The binder covers a largely helical face of a DUF1330 domain-containing protein from Gordonia rubripertincta. Hydrophobic and charged side chains mingle across this surface, with strands and loops supplying the rest of the site.

The target's sequence: MSIYFIAIIHSVHNAEMQAEYGRLAIPHLATTEAEQLAAALAKTGEAGRIYELNPSLVDYGIQPLEMLEGDVAEGMSLIKFPNRKAFEDWYYSDEYKEALAVRLQGSNVQAFVVEGTD

The starting design, a 91-residue minibinder with three helices: DDDDDDDDDDDDDEREIRKLDRLEERLERFQDRLIEKYENGEISRKLFLFVLMGIQMSLFAIAYPKNSLLDMEQVYELVKEYLEELEEMVD

Folding the sequences together gives this model.
Amino acid sequence: MSIYFIAIIHSVHNAEMQAEYGRLAIPHLATTEAEQLAAALAKTGEAGRIYELNPSLVDYGIQPLEMLEGDVAEGMSLIKFPNRKAFEDWYYSDEYKEALAVRLQGSNVQAFVVEGTD
Amino acid sequence: DDDDDDDDDDDDDEREIRKLDRLEERLERFQDRLIEKYENGEISRKLFLFVLMGIQMSLFAIAYPKNSLLDMEQVYELVKEYLEELEEMVD
């Protein structure tokens, strides 16, 4: 049963702490069975400035968020794990616990998981 | 001192800005290498997307340091260490 980890980035108030989170979390995620299915940033605000810095991002599938309704988000990530054990081994690890403490200093994120229907 | 500021930080700031500019150039060159490897089938889509996002987080931290807990030297060291880790994942 696949597990889908979803993060909604509402704001980034400290970009260097967000980068430090990335430094701690991304290499760790790369060693797992996680698969990033989608990633998007807002076209406006601080997150949207990334598209100004690197206009070619859209060529490689990192498309701007299309907001339809509700509160504005600055970004999102959708990550698939093959099973609940794979997700829990990552999320509750000491490595991710350290990264999460850093992320909380840099961004306001709503994160949750859902089981797939497979 | 032909600057309007008699601040003795000007030379140090200029040096730190040049270091950050060079680091940005290194990140951009690494991104080009990453893209080439991906387009040639040398790395998986999984690795490509994770590393590409790490590059973007790094570029943003360099370009838009607002309300920072860190000064420019600390930002440089943080991003440089991150870049080195990303390069190890790919090379």

Every structure and binding effect described here is computed, not measured. Each candidate is built on the incumbent, the best design so far, and compared with it. Changed residues always belong to the binder, and the residues they touch belong to the target.

The first candidate changes Glu85 to Phe in the third helix, where the glutamate forms a salt bridge with target Arg23. This is predicted to destabilize the complex, and no reliable binding arrangement emerges. A neutral ring cannot replace the charge pairing, which is the likely cost.

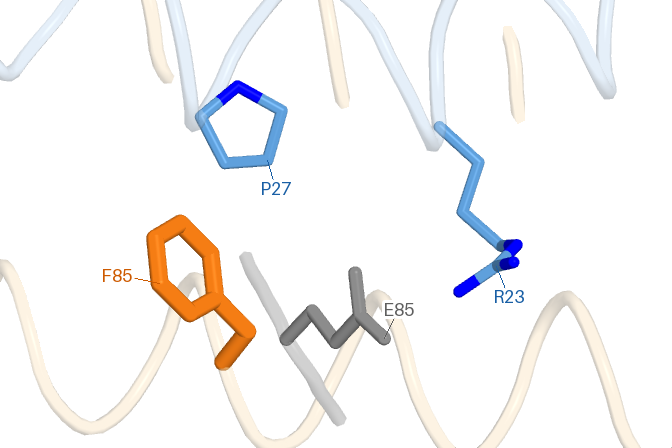
Glu85 to Phe near target Arg23 and Pro27, with the old side chain gray, the new one orange and target residues blue. These views use one predicted model apiece and draw its polar contacts as dashes; the text goes by what most predictions agree on, which may be fewer bonds.

Next come Leu59 to Ile, Phe60 to Tyr, Ala61 to Val and Asn67 to Arg, all in the second helix. Phe60 rests on target Ala15, Glu46 and Ile50, while the others make little or no contact. The set is predicted to destabilize the complex and leaves its geometry uncertain. Valine may crowd position 61, though no change can be blamed individually.

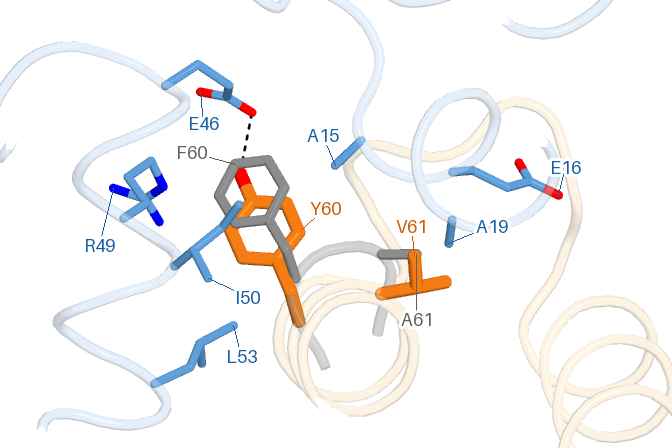
Phe60 to Tyr and Ala61 to Val, with target Ala15, Ala19, Glu46 and Ile50.

Another candidate pairs Ile35 to Phe with Met57 to Thr. Ile35 leans on target Tyr60, and Met57 on Gln18, Ala19 and Gly22. The prediction is a less stable complex, with no dependable placement. Short, branched threonine may lack methionine's reach and shape.

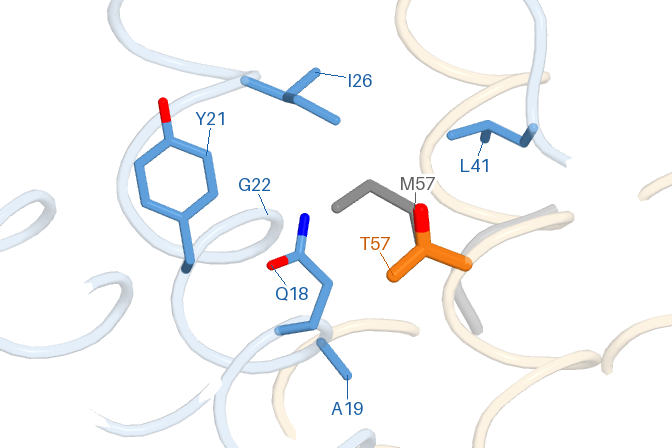
Met57 to Thr, with target Gln18, Ala19, Gly22 and Ile26.

Gly54 to Met adds a side chain where the second helix just grazes target Ile26. It is predicted to destabilize the complex, and the binder finds no convincing seat. The helix probably passes too close to the target to admit a long side chain.

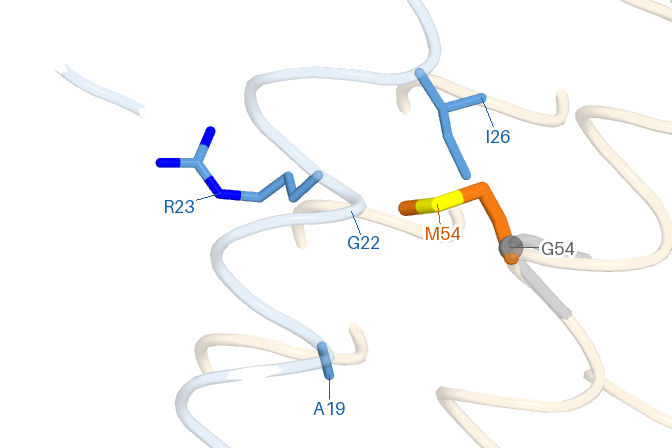
Gly54 to Met, overlaid on the incumbent's pose, near target Gly22 and Ile26.

Lys46 to Leu arrives with Tyr64 to Trp. The lysine hydrogen-bonds to the backbone of target Ala30, Thr32 and Ala34, and the tyrosine lies against Arg49. Together they are predicted to destabilize the complex, leaving the docking unresolved. Leucine's side chain cannot donate hydrogen bonds, although tryptophan's bulk could also matter.

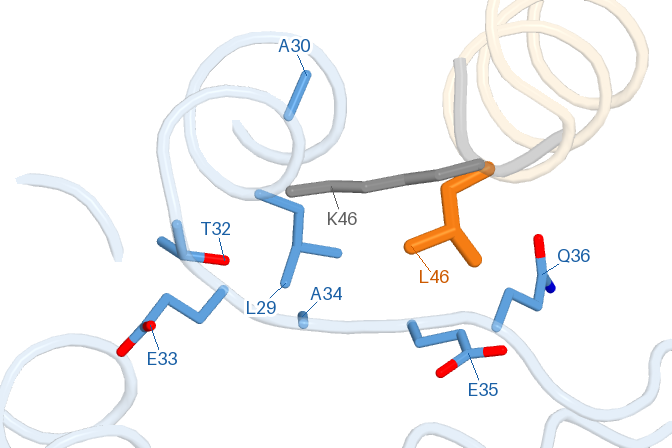
Lys46 to Leu, overlaid on the incumbent's pose, beside target Ala30, Thr32 and Ala34.

Asn67 to Arg returns, now with Tyr82 to Phe. Asn67 brushes target His13 and Asn14, while Tyr82 covers Ala19, Gly22 and Arg23 and hydrogen-bonds to the Gly22 backbone. The pair is predicted to stabilize the complex greatly, and it becomes the incumbent. Phe82 keeps the packing without the hydrogen bond, and Arg67 has no steady partner. Perhaps the hydroxyl was costly to bury, but the contacts do not explain so large a gain.

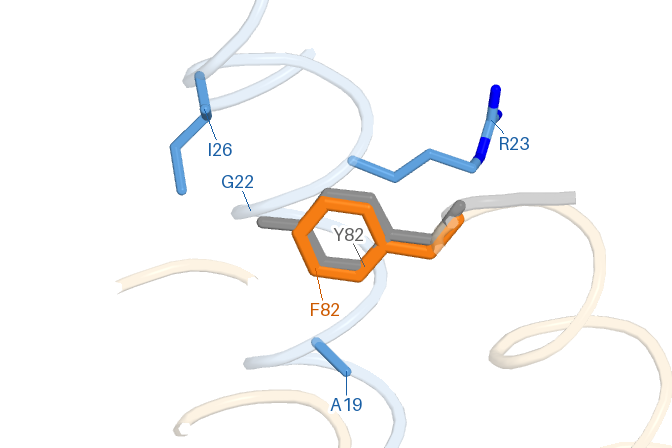
Tyr82 to Phe, with target Ala19, Gly22, Arg23 and Ile26.

Gln56 to Met alters a second-helix residue lying against target Ile50 and Leu57. A more stable complex is predicted, so the change is carried forward. Methionine touches Leu41, Leu57 and Ile62, a greasy patch that plausibly suits it better than a polar amide.

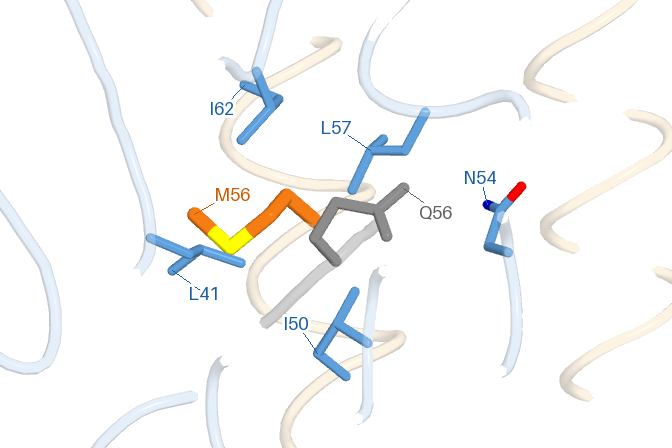
Gln56 to Met among target Leu41, Ile50, Leu57 and Ile62.

Asp1 to Ser changes the binder's first residue, which has no lasting target contact. Predicted stability is essentially unchanged, and the incumbent stays. Serine is just as detached.

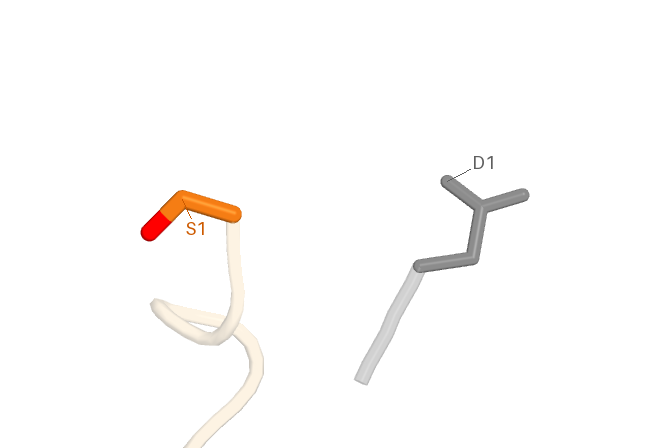
Asp1 to Ser, with the old binder overlaid on the new pose and no target residue close enough to draw.

The next candidate combines Glu24 to Asp, Tyr64 to Leu and Leu78 to Val, one in each helix. Glu24 skims target Leu53, Tyr64 now sits on Ala15 and Glu46, and Leu78 meets Glu16 and Glu20. The trio is predicted to stabilize the complex and is kept. Asp24 stands clear, Leu64 touches Val12 and Ala15, and Val78 adds Ala19. Binder Phe50, Met53 and Met57 all gain contact with target Ile26, suggesting that smaller side chains let the helices settle differently.

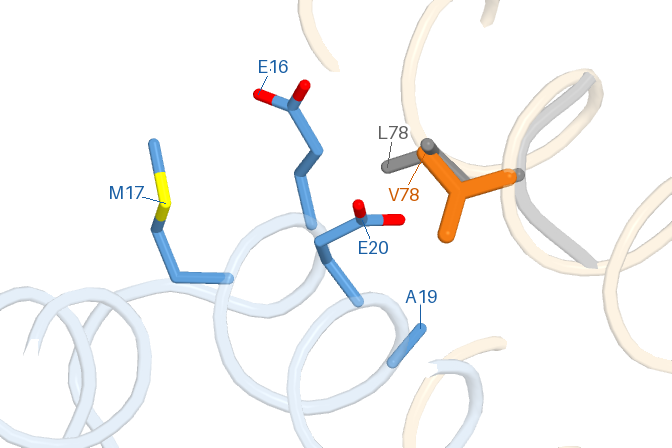
Leu78 to Val, with target Glu16, Ala19 and Glu20.

Phe50 to Trp enlarges a second-helix ring nestled among target Ile26, Leu29, Ala30, Ala34 and Gln36. The change is predicted to leave stability about the same and is not adopted. Tryptophan also reaches Ile79 and hydrogen-bonds to the Ala34 backbone, so extra contacts need not bring a gain.

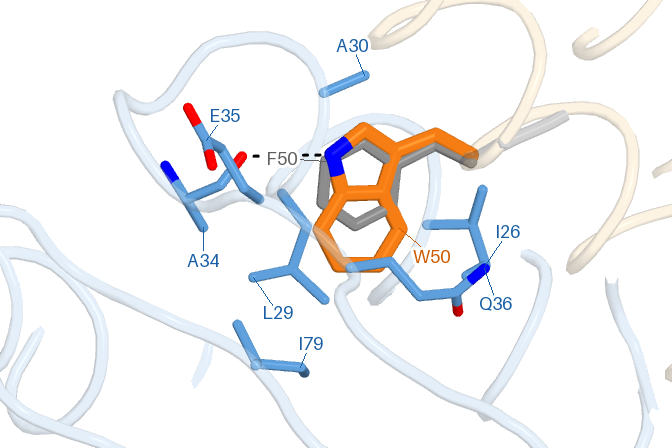
Phe50 to Trp, with target Ile26, Leu29, Ala34 and Ile79.

Met57 to Leu, Ala61 to Phe, Gln74 to His and Glu81 to Trp come together. Met57 contacts target Tyr21, Gly22 and Ile26, Ala61 meets Ala19, Gln74 meets Glu16, and Glu81 forms a salt bridge with Arg23. This combination is predicted to destabilize the complex severely, with no trustworthy pose. Crowding at position 61 and the lost charge pair are both plausible causes.

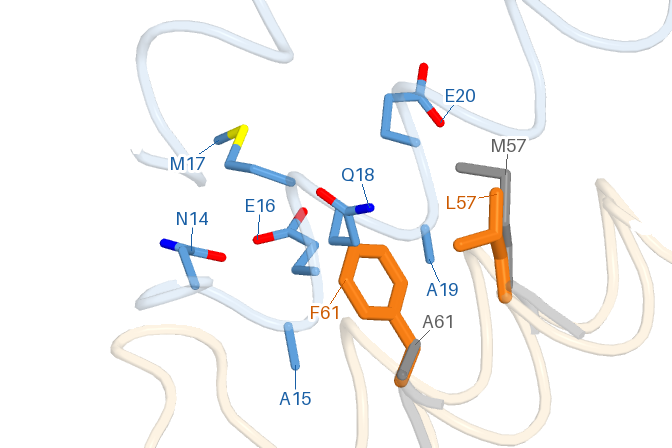
Met57 to Leu and Ala61 to Phe, overlaid on the incumbent's pose, near target Ala15, Gln18 and Ala19.

Then come Leu59 to Trp, Ala63 to Trp, Val78 to Lys and Phe82 to Thr. Leu59 now lies on target Ile50 and Asn54, and Ala63 grazes Glu46 and Ile50. Val78 touches Glu16, Ala19 and Glu20, while Phe82 covers Gly22, Arg23 and Ile26. The modelled complex is sharply destabilized. Trp59 keeps only Asn54, Trp63 finds Leu53, and Lys78 loses Ala19. Thr82 hydrogen-bonds to the Ala19 backbone but gives up Ile26, as do binder Met53 and Met57. Uncovering that hydrophobic residue may account for much of the loss.

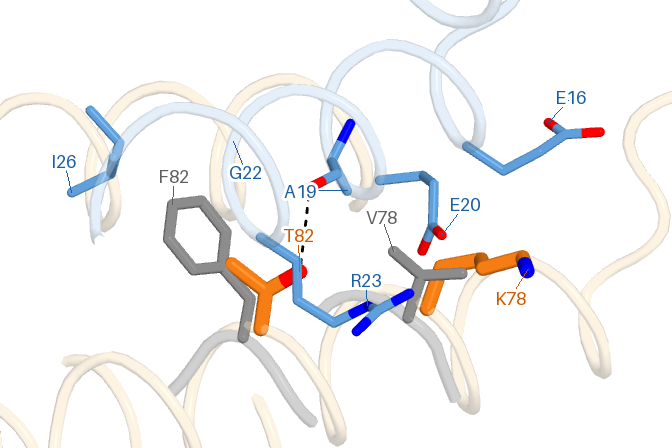
Phe82 to Thr and Val78 to Lys, with target Ala19, Glu20, Arg23 and Ile26.

Glu81 to Phe and Glu85 to Met replace both salt-bridge partners of target Arg23. Strong destabilization is predicted, and the binder's position becomes uncertain. The arginine presumably needs negative charge beside it.

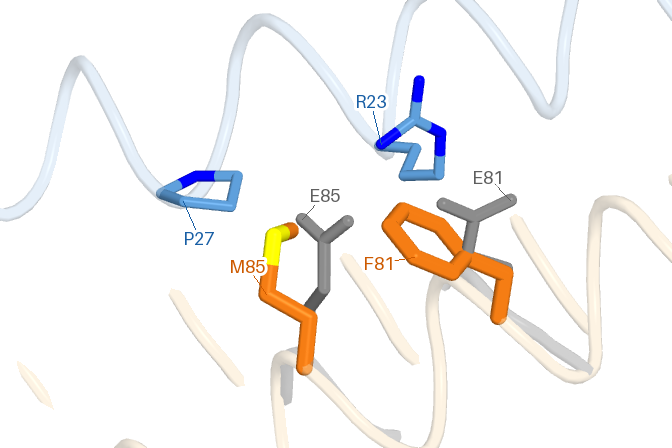
Glu81 to Phe and Glu85 to Met, overlaid on the incumbent's pose, near target Arg23 and Pro27.

Phe50 to Trp reappears alongside Asp6 to Gly, Glu28 to Leu and Ala61 to Ser. Phe50 occupies its pocket by target Leu29, Asp6 touches nothing steadily, Glu28 skims Leu53 and Asn54, and Ala61 rests on Ala19. The group is predicted to stabilize the complex and takes over as incumbent. Leu28 packs against Leu53 and Asn54, Ser61 hydrogen-bonds to the Ala19 backbone, and Trp50 again bonds to the Ala34 backbone. Gly6 stays detached, while binder Arg67 gains a salt bridge with target Glu46. Since tryptophan alone was neutral, the benefit probably depends on its companions.

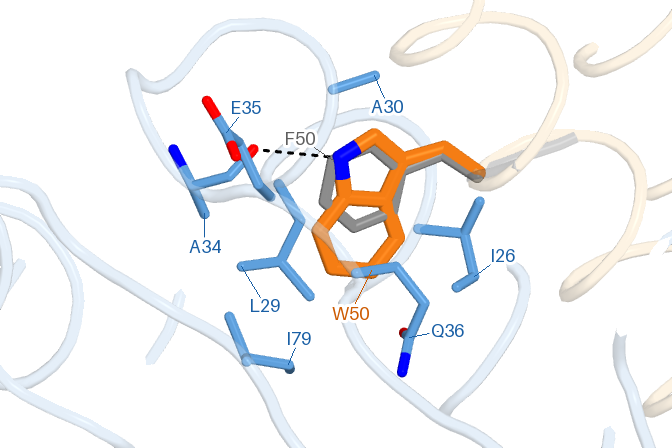
Phe50 to Trp, with target Ile26, Ala34, Glu35, Gln36 and Ile79.

Another candidate makes Lys46 to Glu, Phe48 to Ile and Val79 to Phe. Lys46 bonds to the target's Thr32 backbone, Phe48 lies against Tyr60, and Val79 only brushes Ala19. These changes are predicted to destabilize the complex badly, and no credible arrangement remains. Like leucine earlier, glutamate cannot donate to backbone carbonyls, though the other changes may contribute.

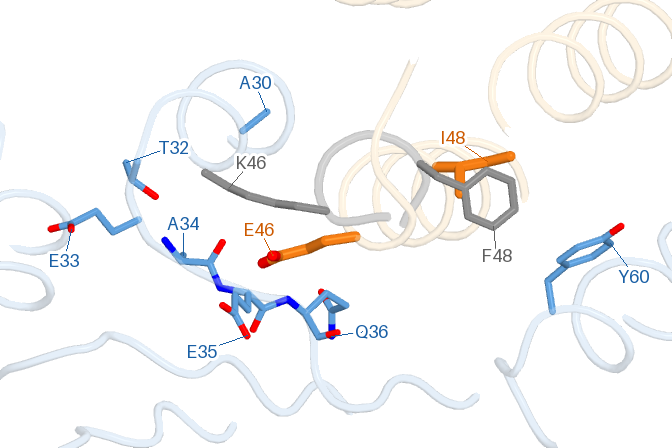
Lys46 to Glu and Phe48 to Ile, overlaid on the incumbent's pose, with target Thr32, Ala34 and Tyr60.

Leu86 to Ile reshapes a third-helix residue at the fringe of target Ile26. Stability is predicted to hold roughly level, so leucine stays. Isoleucine makes no steady contact, consistent with a peripheral position.

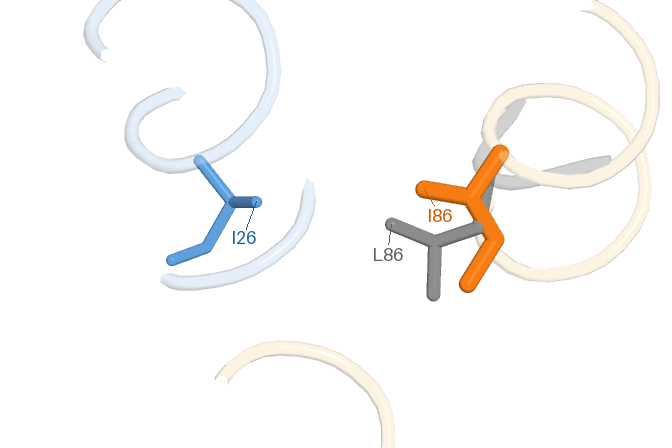
Leu86 to Ile near target Ile26.

Ile35 to Thr, Phe48 to Leu, Leu59 to Ala and Ser61 to Lys follow. Ile35 and Phe48 flank target Tyr60, Leu59 spans Ile50, Leu53 and Asn54, and Ser61 bonds to Ala19. The prediction is a heavily destabilized complex without a settled pose. Thinner hydrophobic packing and a long lysine in a tight spot could each be responsible.

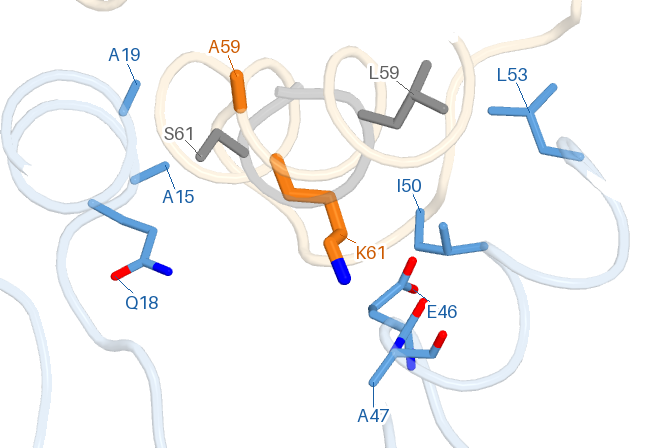
Ser61 to Lys and Leu59 to Ala, overlaid on the incumbent's pose, with target Ala19, Ile50 and Leu53.

Glu39 to Trp joins Leu52 to Met, Leu59 to Gln and Phe60 to Tyr. Glu39 hydrogen-bonds to target Tyr60, and Leu52 touches Leu57 and Ile62. Leu59 spans Ile50, Leu53 and Asn54, while Phe60 contacts Val12, Glu46, Ala47 and Ile50. Predicted stability scarcely moves, and the incumbent stands. Trp39 retains the hydrogen bond, and Met52 shifts to target Tyr60. Gln59 bonds to Asn54, and the binder's new Tyr60 bonds to Glu74. These polar gains may just offset lost hydrophobic packing.

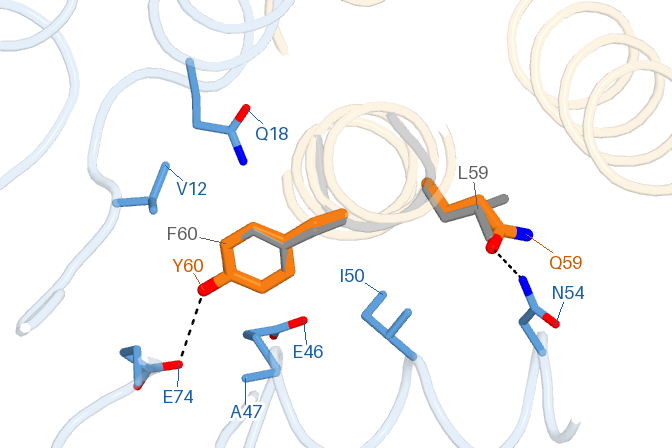
Phe60 to Tyr and Leu59 to Gln, with target Ile50, Asn54 and Glu74.

The best design overall comes from the candidate that introduced Gly6, Leu28, Trp50 and Ser61. It also inherits Asp24, Met56, Leu64, Arg67, Val78 and Phe82, and is predicted to form a far more stable complex than the start, with a confidently modelled interface.

Its sequence: DDDDDGDDDDDDDEREIRKLDRLDERLLRFQDRLIEKYENGEISRKLFLWVLMGIMMSLFSIALPKRSLLDMEQVYEVVKEFLEELEEMVD

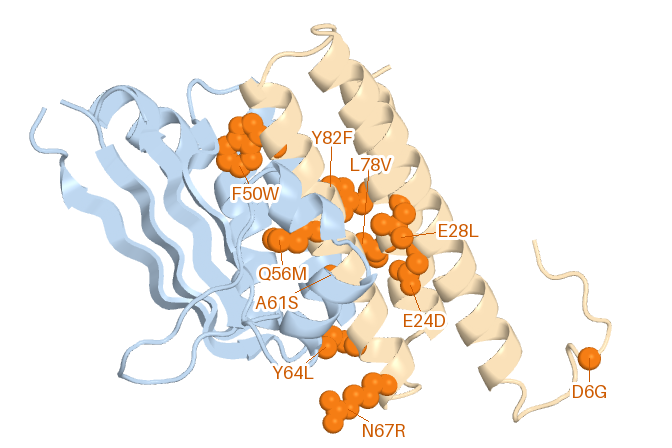
The final complex, with the target pale blue, the binder pale orange and the changed side chains as orange spheres.

Against this target, the predictions favor a mostly hydrophobic second helix. That means Phe or Trp at binder position 50, Met56 against target Leu41 and Leu57, and an aromatic ring at 60. Binder Met53, Met57 and Phe82 cover target Ile26, while binder Ile35 and Phe48 flank target Tyr60. Moderate hydrophobic side chains appear to suit positions 28, 64 and 78, although they were introduced only in groups.

Around that core, the predictions favor keeping Lys46 as a donor to the target's backbone, and Glu81 and Glu85 as partners for target Arg23. They favor glycine at 54 and alanine or serine at 61. The moves to avoid are adding bulk at those close approaches, removing the charge pairs, and trading hydrophobic cover on target Ile26 for a small polar side chain.